User: The target is a polymerase nucleotidyl transferase domain-containing protein from Candidatus Lokiarchaeota archaeon.

Target sequence: MKRRKALTTERKSDVIDYLKEFVEQIKIRLELECVILYGSRARGDYQPHSDIDLMVIGNFDKPFFDRADYIYEKYNWNWGMDVLCYTPEEFEVQFKKGVVSALDSIYEGICIYGESFFKKYRDKLKILKSRGLRKDPPVWILPKSMTLD

Starting nanobody, numbered sequentially: QVQLQESGGGLVQAGGSLRLSCAASGHTESLKFMGWFRQAPGKEREFVGAIFLINGFTSYADSVKDRFTISRDNAKNTVYLEMNNLKPEDTAVYYCAAKDRSRYRYNSESGYTYWGQGTQVTVSS

Modelled complex:
């Protein structure tokens, strides 16, 4: 029996390389700000059948529920994908609310595109953690204010 | 491994209101979307509206937009469909549906894994 498990690290590296090319494809029609691989595939604690979790932040002109169709149309990797598509303003709202997917994407994510946006939120997260933000898996414990004035 | 139970259907006069409930039980923590579909006699089942459980965003079919509202009570694992200004053409069996994947085919019944048995809504003229 051939060992498949010896390729686990290569598969994460392989999907990151794929996603960089994928971003170049979707940029043809989408004005992107940031793309982040997060979730179990980014953490390394995935099951063999786990989907990838992808955060796509950009200047979308469609309603939230209609944004993913183009992303899925162009996606052709072997693993399934769960994608969230936000405008920068919508992502800010989700982050301020402490929504788990928004916090996880910044906390554990691997930035595929848009490093300056990603670093801005990494810096915000550091400040919030000094004020009491912490992850108690699977939830986040929020400080009194998520606002950084 | 998820069970959905609709309630709140009934007979109402045109212009009236009803609130449907969909209680979810079993392994509900993995659910990503909950939606409402309806089927009138002799017609195909059609999308009514959905809520994305992660962020609370909602979407509605054009025919019910501005009249129907979806909300949730996370403490009870329950989603509601508040139907206002009901019309005879809203008469149908209403189904609650749920899915555990973030596929953005939120308005297609083929995208939903779990279904309730349906509750009848009848709007008299």
């Amino acid at each position: 029996m051939k060992r498949r498990k010896a390729l686990t690290t290569e598969r994460k590296s392989d999907v990151i390389d794929y996603l960089k090319e994928f971003v170049e494809q979707i940029k043809i029609r989408l004005e992107l700000e940031c793309v982040i691989l997060y979730g179990s595939r980014a953490r390394g604690d995935y099951q063999p059948h786990s989907d990838i979790d992808l955060m796509v932040i950009g200047n979308f002109d469609k309603p939230f529920f209609d944004r993913a169709d183009y992303i899925y149309e162009k996606y052709n990797w072997n693993w399934g994908m769960d994608v969230l598509c936000y405008t920068p303003e919508e992502f800010e709202v989700q982050f301020k609310k402490g929504v788990v997917s928004a916090l996880d994407s910044i906390y554990e994510g691997i930035c595929i595109y848009g490093e300056s946006f990603f670093k801005k939120y990494r810096d915000k997260l550091k400040i919030l953690k000094s004020r009491g933000l912490r992850k108690d898996p699977p939830v986040w414990i929020l400080p009194k204010s998520m606002t950084l004035d | 491994q998820v069970q959905l139970q609709e309630s709140g259907g009934g007979l109402v006069q045109a212009g009236g209101s009803l609130r449907l409930s969909c209680a979810a039980s079993g392994h509900t923590e993995s659910l990503k979307f909950m939606g409402w579909f309806r089927q009138a006699p002799g017609k195909e089942r059609e999308f009514v509206g959905a809520i994305f459980l992660i962020n609370g965003f909602t979407s509605y079919a054009d025919s019910v937009k501005d009249r129907f509202t979806i909300s949730r009570d996370n403490a009870k694992n329950t989603v509601y469909l508040e139907m206002n200004n009901l019309k005879p053409e809203d008469t149908a069996v209403y189904y609650c549906a749920a899915k555990d994947r973030s596929r953005y085919r939120y308005n297609s019944e083929s995208g939903y894994t779990y279904w309730g048995q349906g509750t009848q809504v009848t709007v008299s003229s």

Advisor: All structures and binding outcomes here are computed, not measured.

User: Does F57L leave the target bound more firmly than the starting design does?

Advisor: No, less firmly, by prediction. The binder's F57, in CDR2, rests against target F64. The leucine candidate cannot be placed reliably, so the cause is uncertain.

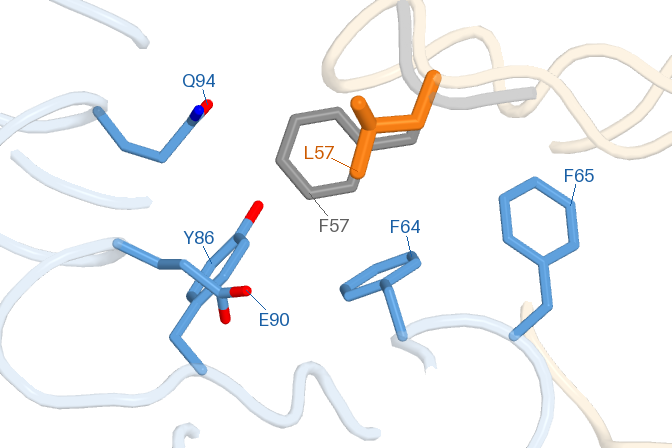
F57L near target F64 and Y86, with the old side chain gray, the new one orange and target residues blue. Only one of the repeated predictions is pictured each time, with dashes for its possible hydrogen bonds; only those that persist from model to model count as bonds in the text.

User: Would you keep the I54E candidate or drop it?

Advisor: Keep it; predicted binding improves greatly. In CDR2, isoleucine only grazes target V99 and S101. Glutamate settles against both and hydrogen-bonds to S101's side chain and backbone, probably supplying acceptors that isoleucine lacks. This becomes the working design.

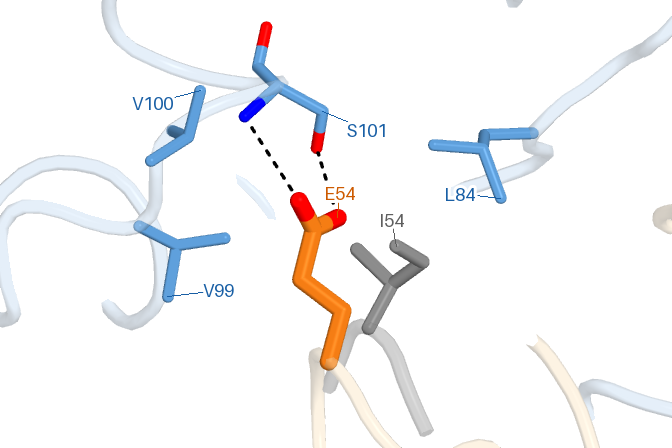
I54E beside target V99, V100 and S101.

User: Will F33I+S102G let the binder engage the target more strongly?

Advisor: Yes, more strongly in the model. In CDR1, I33 retains phenylalanine's contact with target F65. In CDR3, serine lies against target D82, while glycine makes a backbone hydrogen bond to it. Glycine's flexibility may help, but neither mutation can be credited alone. Both join the working design.

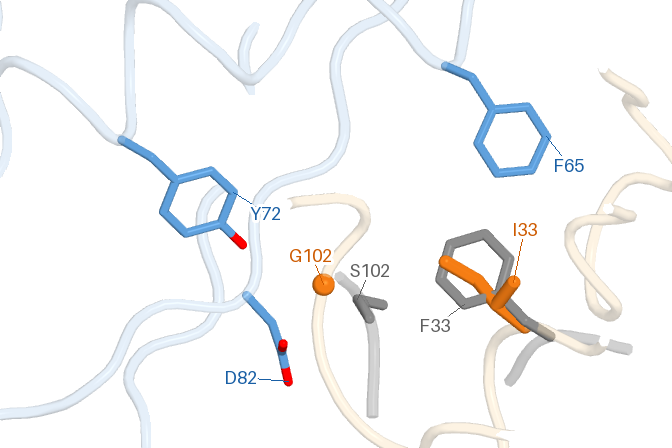
F33I+S102G with target F65, Y72 and D82.

User: What does A50L+Y106I do to binding?

Advisor: It sharply weakens predicted binding. Both positions still touch target F65, but isoleucine cannot make Y106's hydrogen bond to target D66. Binder F57 gains contacts, while I33 loses target F65, and F52 and N55 lose target F64. Crowding by leucine and the missing hydroxyl could both contribute.

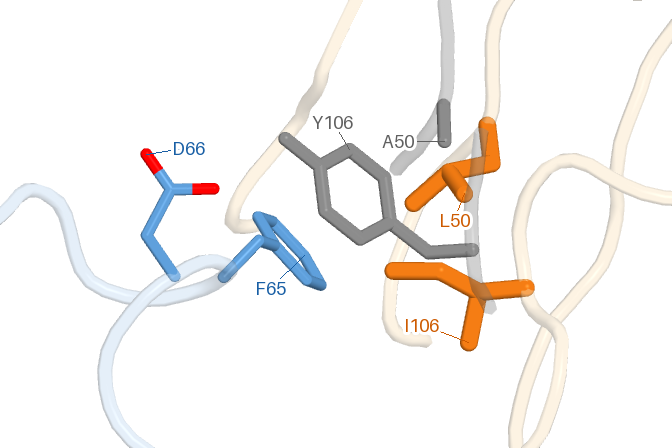
A50L+Y106I with target F65 and D66.

User: Does E54M+R103Y strengthen the binder's hold?

Advisor: No, modelled binding gets weaker. Methionine touches target V99 and S101 but forfeits the hydrogen bonds, a plausible cost. In CDR3, tyrosine stays against target F64 and F65, adds A68 and L84, and moves arginine's backbone hydrogen bond from F64 to C85.

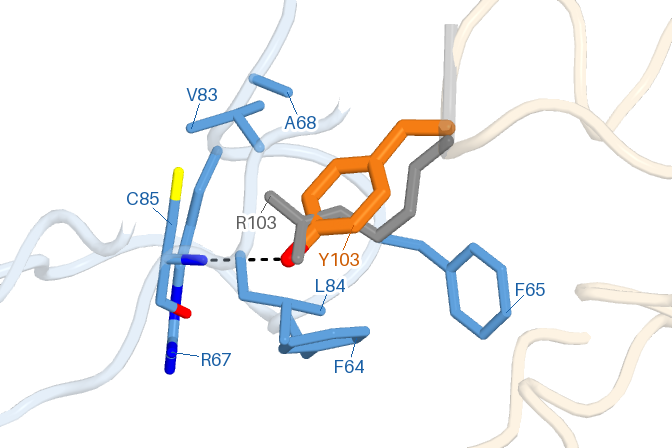
R103Y among target F64, F65, A68, L84 and C85.

User: Is the target held more firmly with R103K?

Advisor: No, it is predicted to be held about as firmly. Lysine gives up arginine's contacts with target F64, F65 and C85 and lies against Y72, suggesting that those contacts are replaceable. The working design keeps arginine.

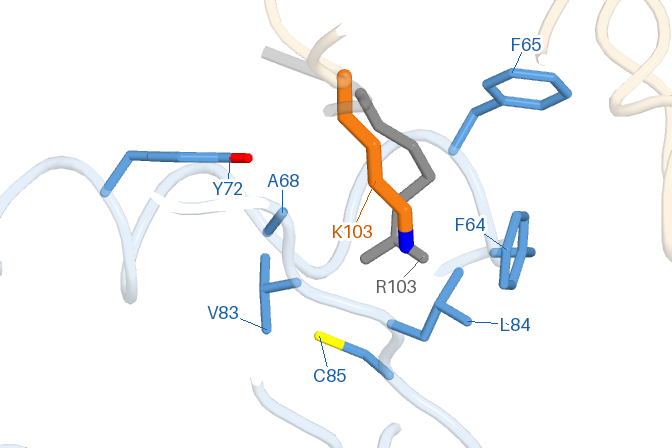
R103K with target F64, F65, Y72 and C85.

User: Keep or drop F52L+R101N?

Advisor: Drop it; computed binding suffers. In CDR2, F52 spans target F64, F65 and L84, whereas leucine misses L84, and binder N55 loses F64. Asparagine also removes R101's salt bridge to target D51, so the cause is ambiguous.

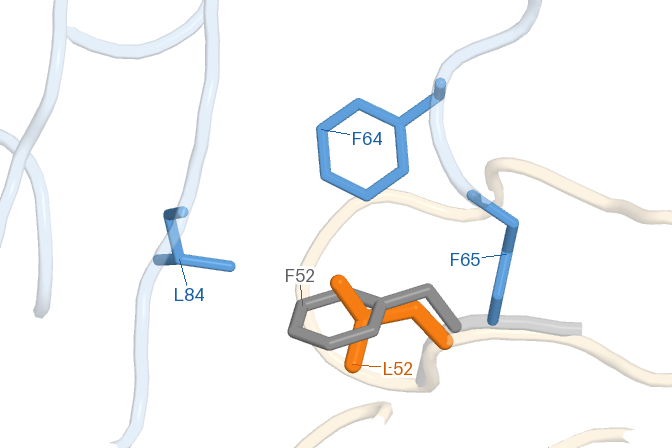
F52L with target F64, F65 and L84.

User: Will F52V engage the target more strongly?

Advisor: No, less strongly, the model says. Valine also misses target L84, and binder N55 again loses F64, although binder R103 picks up L84 and a salt bridge to D82. This single mutation suggests that the hydrophobic patch needs phenylalanine's reach.

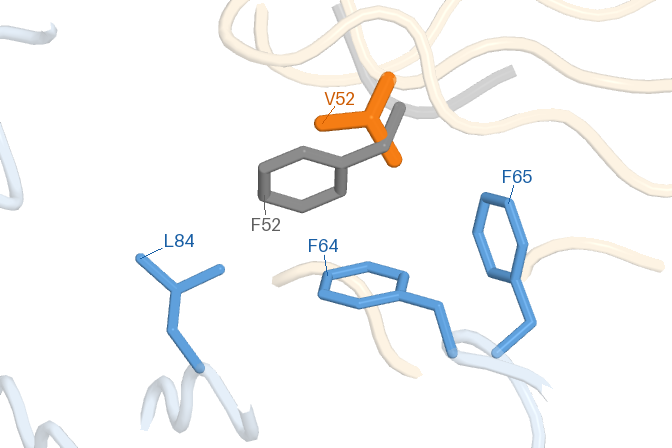
F52V with target F64, F65 and L84.

User: What does T58S+S59Y do?

Advisor: It weakens predicted binding. In CDR2, position 58 still only skims target F65, and tyrosine touches F65 as S59 does. These contacts do not explain the decline.

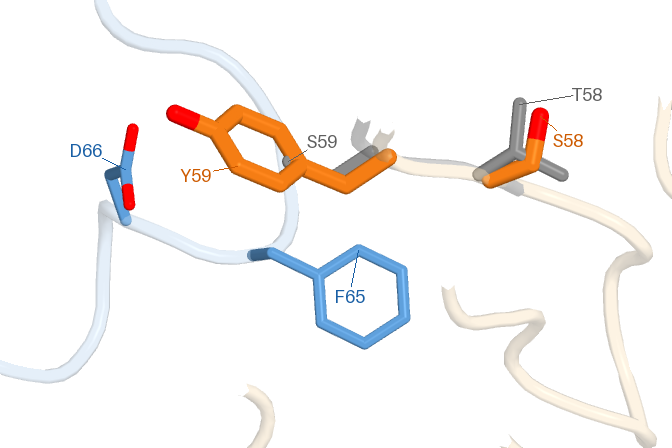
T58S+S59Y near target F65 and D66.

User: Does R101G+N107R strengthen the hold?

Advisor: Yes, it strengthens modelled binding. Glycine gives up the salt bridge to target D51 and just brushes D82, while position 107 has no lasting contact before or after. Binder F57 gains target Y86, and binder R103 hydrogen-bonds to target Y72's backbone. CDR3 may settle differently, though the mutations' shares are unknown. Both enter the working design.

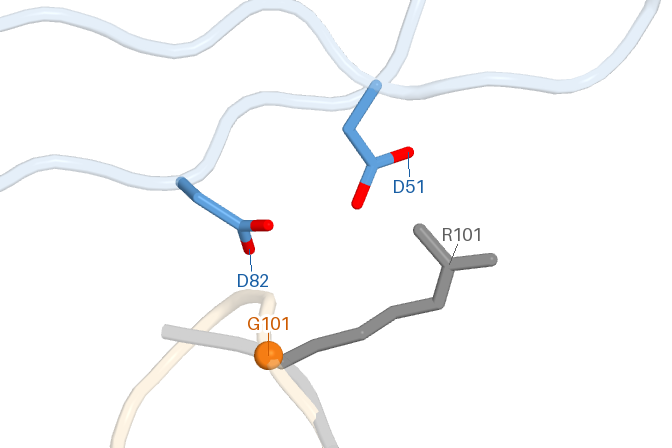
R101G near target D51 and D82.

User: I'm curious whether G102L+Y104G binds more firmly than the working design.

Advisor: No, the prediction is a looser hold. Leucine adds contact with target D82 and L84 and keeps the backbone bond to D82, but loses the one to Y72. Removing the binder's Y104 ring sacrifices contacts with target F64, F65 and A68, plus a hydrogen bond to V83's backbone. That may outweigh the gains.

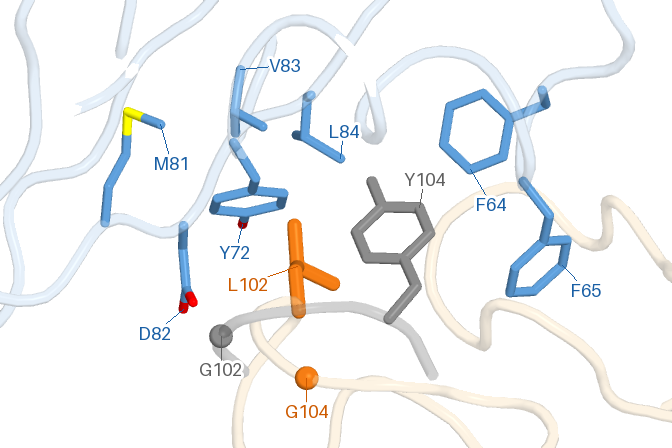
G102L+Y104G with target F64, F65, Y72, D82 and V83.

User: Would you keep I51V?

Advisor: Either way; expected binding doesn't shift. Both side chains sit at the fringe of target F65, so one less methyl group probably matters little. The working design retains isoleucine.

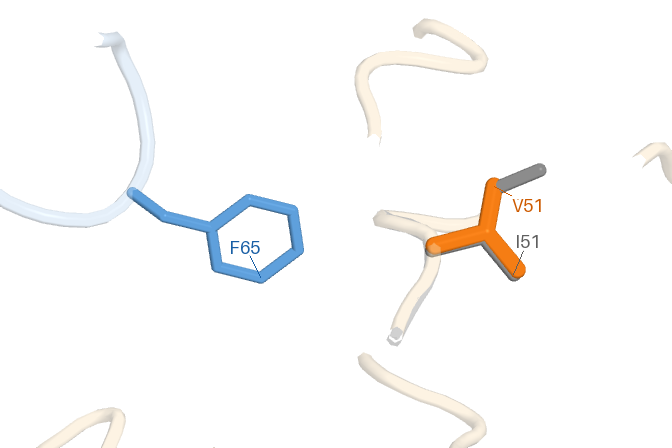
I51V near target F65.

User: Will E54R+Y106F give stronger engagement?

Advisor: No, it is predicted to be much weaker. Arginine forms a salt bridge with target D82 but loses the S101 hydrogen bonds. Phenylalanine keeps target F65 but lacks the hydroxyl for D66. Binder K32 and R107 also gain salt bridges, which apparently cannot compensate.

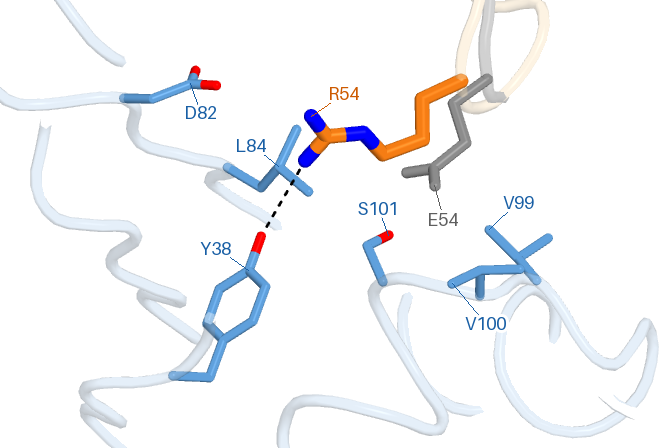
E54R with target D82, V99 and S101.

User: How does N55S+F57L affect binding?

Advisor: It weakens computed binding considerably. Binder N55 touches target F64 and hydrogen-bonds to Y86; the shorter serine does neither. Leucine retains F64 and Y86 but loses F57's contact with target E90. Binder G102 and R103 also lose their hydrogen bonds, so the disturbance seems to reach CDR3.

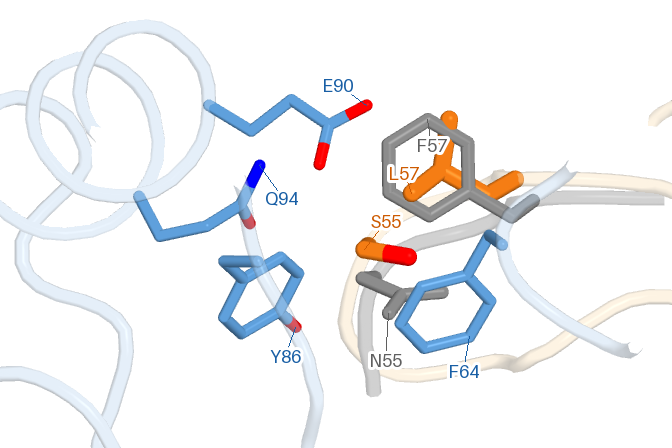
N55S+F57L with target F64, Y86, E90 and Q94.

User: Does E54L+R103L tighten the hold?

Advisor: No, modelled binding gets far weaker. L54 touches only target V99, with no hydrogen bonds to S101. L103 abandons target Y72 for F64 and F65, which binder Y104 loses. Lost polar bonds and competition for that patch may both matter.

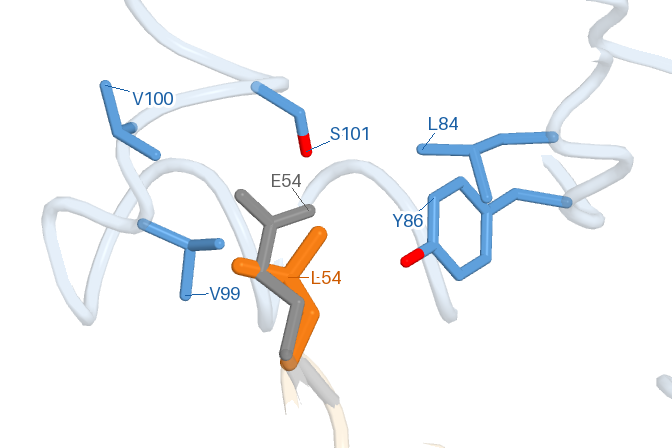
E54L beside target V99 and S101.

User: Is the target bound more firmly with T58Y?

Advisor: No, far less firmly in the prediction. Like threonine, tyrosine makes only glancing contact with target F65. Yet binder Y104 shifts from target F64 and F65 to Y72, and binder R103 loses its bond to Y72's backbone. The effect appears indirect, with no clear local cause.

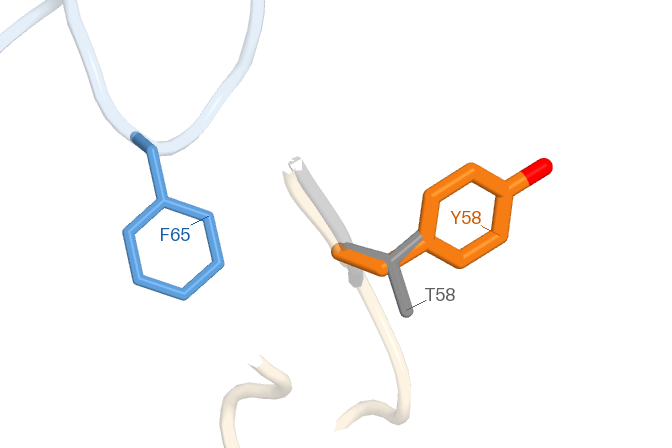
T58Y near target F65.

User: Keep F52M+F57I or drop it?

Advisor: Drop it; predicted binding suffers badly. Methionine reaches target F64 and L84 but misses F65. Isoleucine keeps F64 and adds F65 but loses Y86 and E90. Binder A50 and N55 lose contacts too, despite new salt bridges from binder K32. Flat rings seem to cover this surface better.

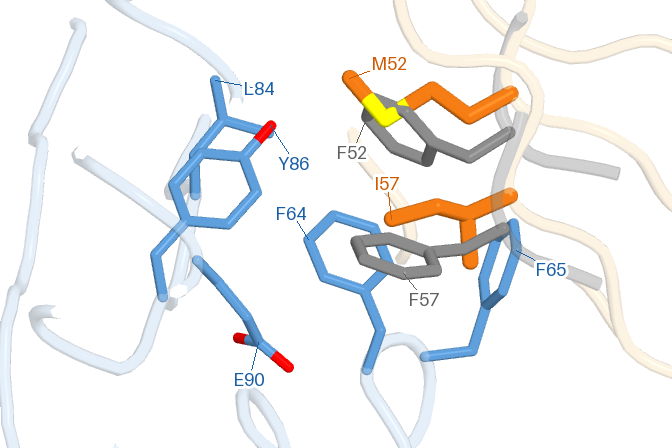
F52M+F57I with target F64, F65, L84, Y86 and E90.

User: Will A50F+S59L make the binder engage more strongly?

Advisor: No, much less strongly, as modelled. Both larger residues still touch target F65, but binder I33 loses that contact, F52 loses target F64, and E54 loses its bond to target S101's backbone. Added bulk probably pushes these neighbors out of place.

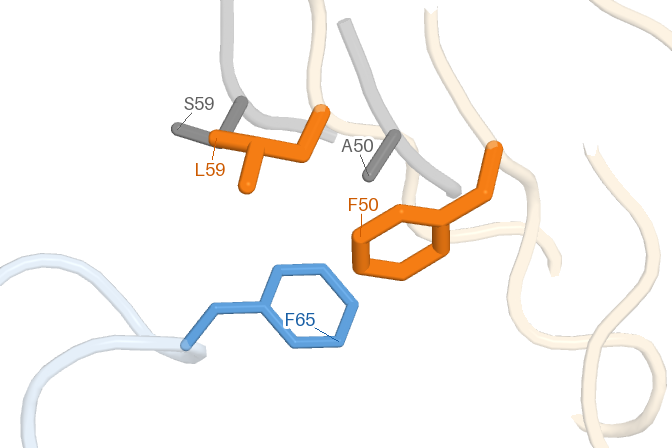
A50F+S59L around target F65.

User: Which design is best overall, and what does this target want?

Advisor: The best carries F33I+I54E+R101G+S102G+N107R. It is predicted to bind far better than the starting design, and its modelled interface is confident.

Final sequence: QVQLQESGGGLVQAGGSLRLSCAASGHTESLKIMGWFRQAPGKEREFVGAIFLENGFTSYADSVKDRFTISRDNAKNTVYLEMNNLKPEDTAVYYCAAKDGGRYRYRSESGYTYWGQGTQVTVSS

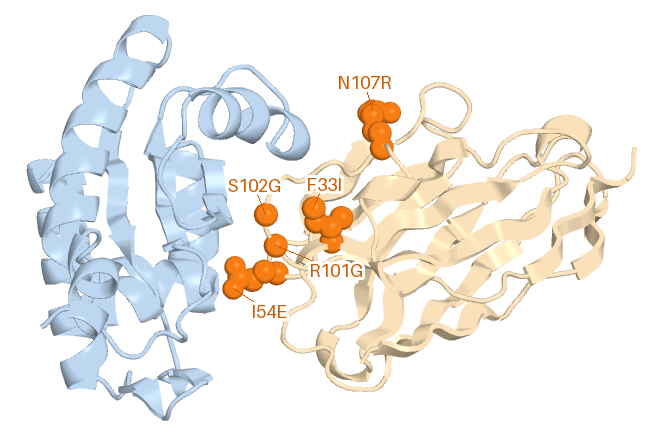
The whole final complex, with the target pale blue, the binder pale orange and side chains that differ from the start as orange spheres.

The predictions favor covering the target's hydrophobic patch, centered on helical F64 and F65, with aromatic rings at binder positions 52, 57, 104 and 106. Binder I33 and the small A50 and S59 complete the fit around F65.

Around that patch, they favor well-placed hydrogen bonds. The clearest gain comes from binder E54 meeting target S101. Binder N55 bonds to target Y86, Y106 to D66, Y104 to V83's backbone, and the backbone of G102 to Y72 and D82. Glycines at binder 101 and 102 suit the model, though each arrives with another mutation. Valine at 51 and lysine at 103 are each tolerated.

The predictions disfavor replacing the aromatic rings or E54 and adding bulk at binder 50, 58 or 59, although much of that evidence comes from paired mutations. Extra salt bridges to target D82 repeatedly appear in candidates with weaker predicted binding, so they seem a poor trade for a close hydrophobic fit and its surrounding hydrogen bonds.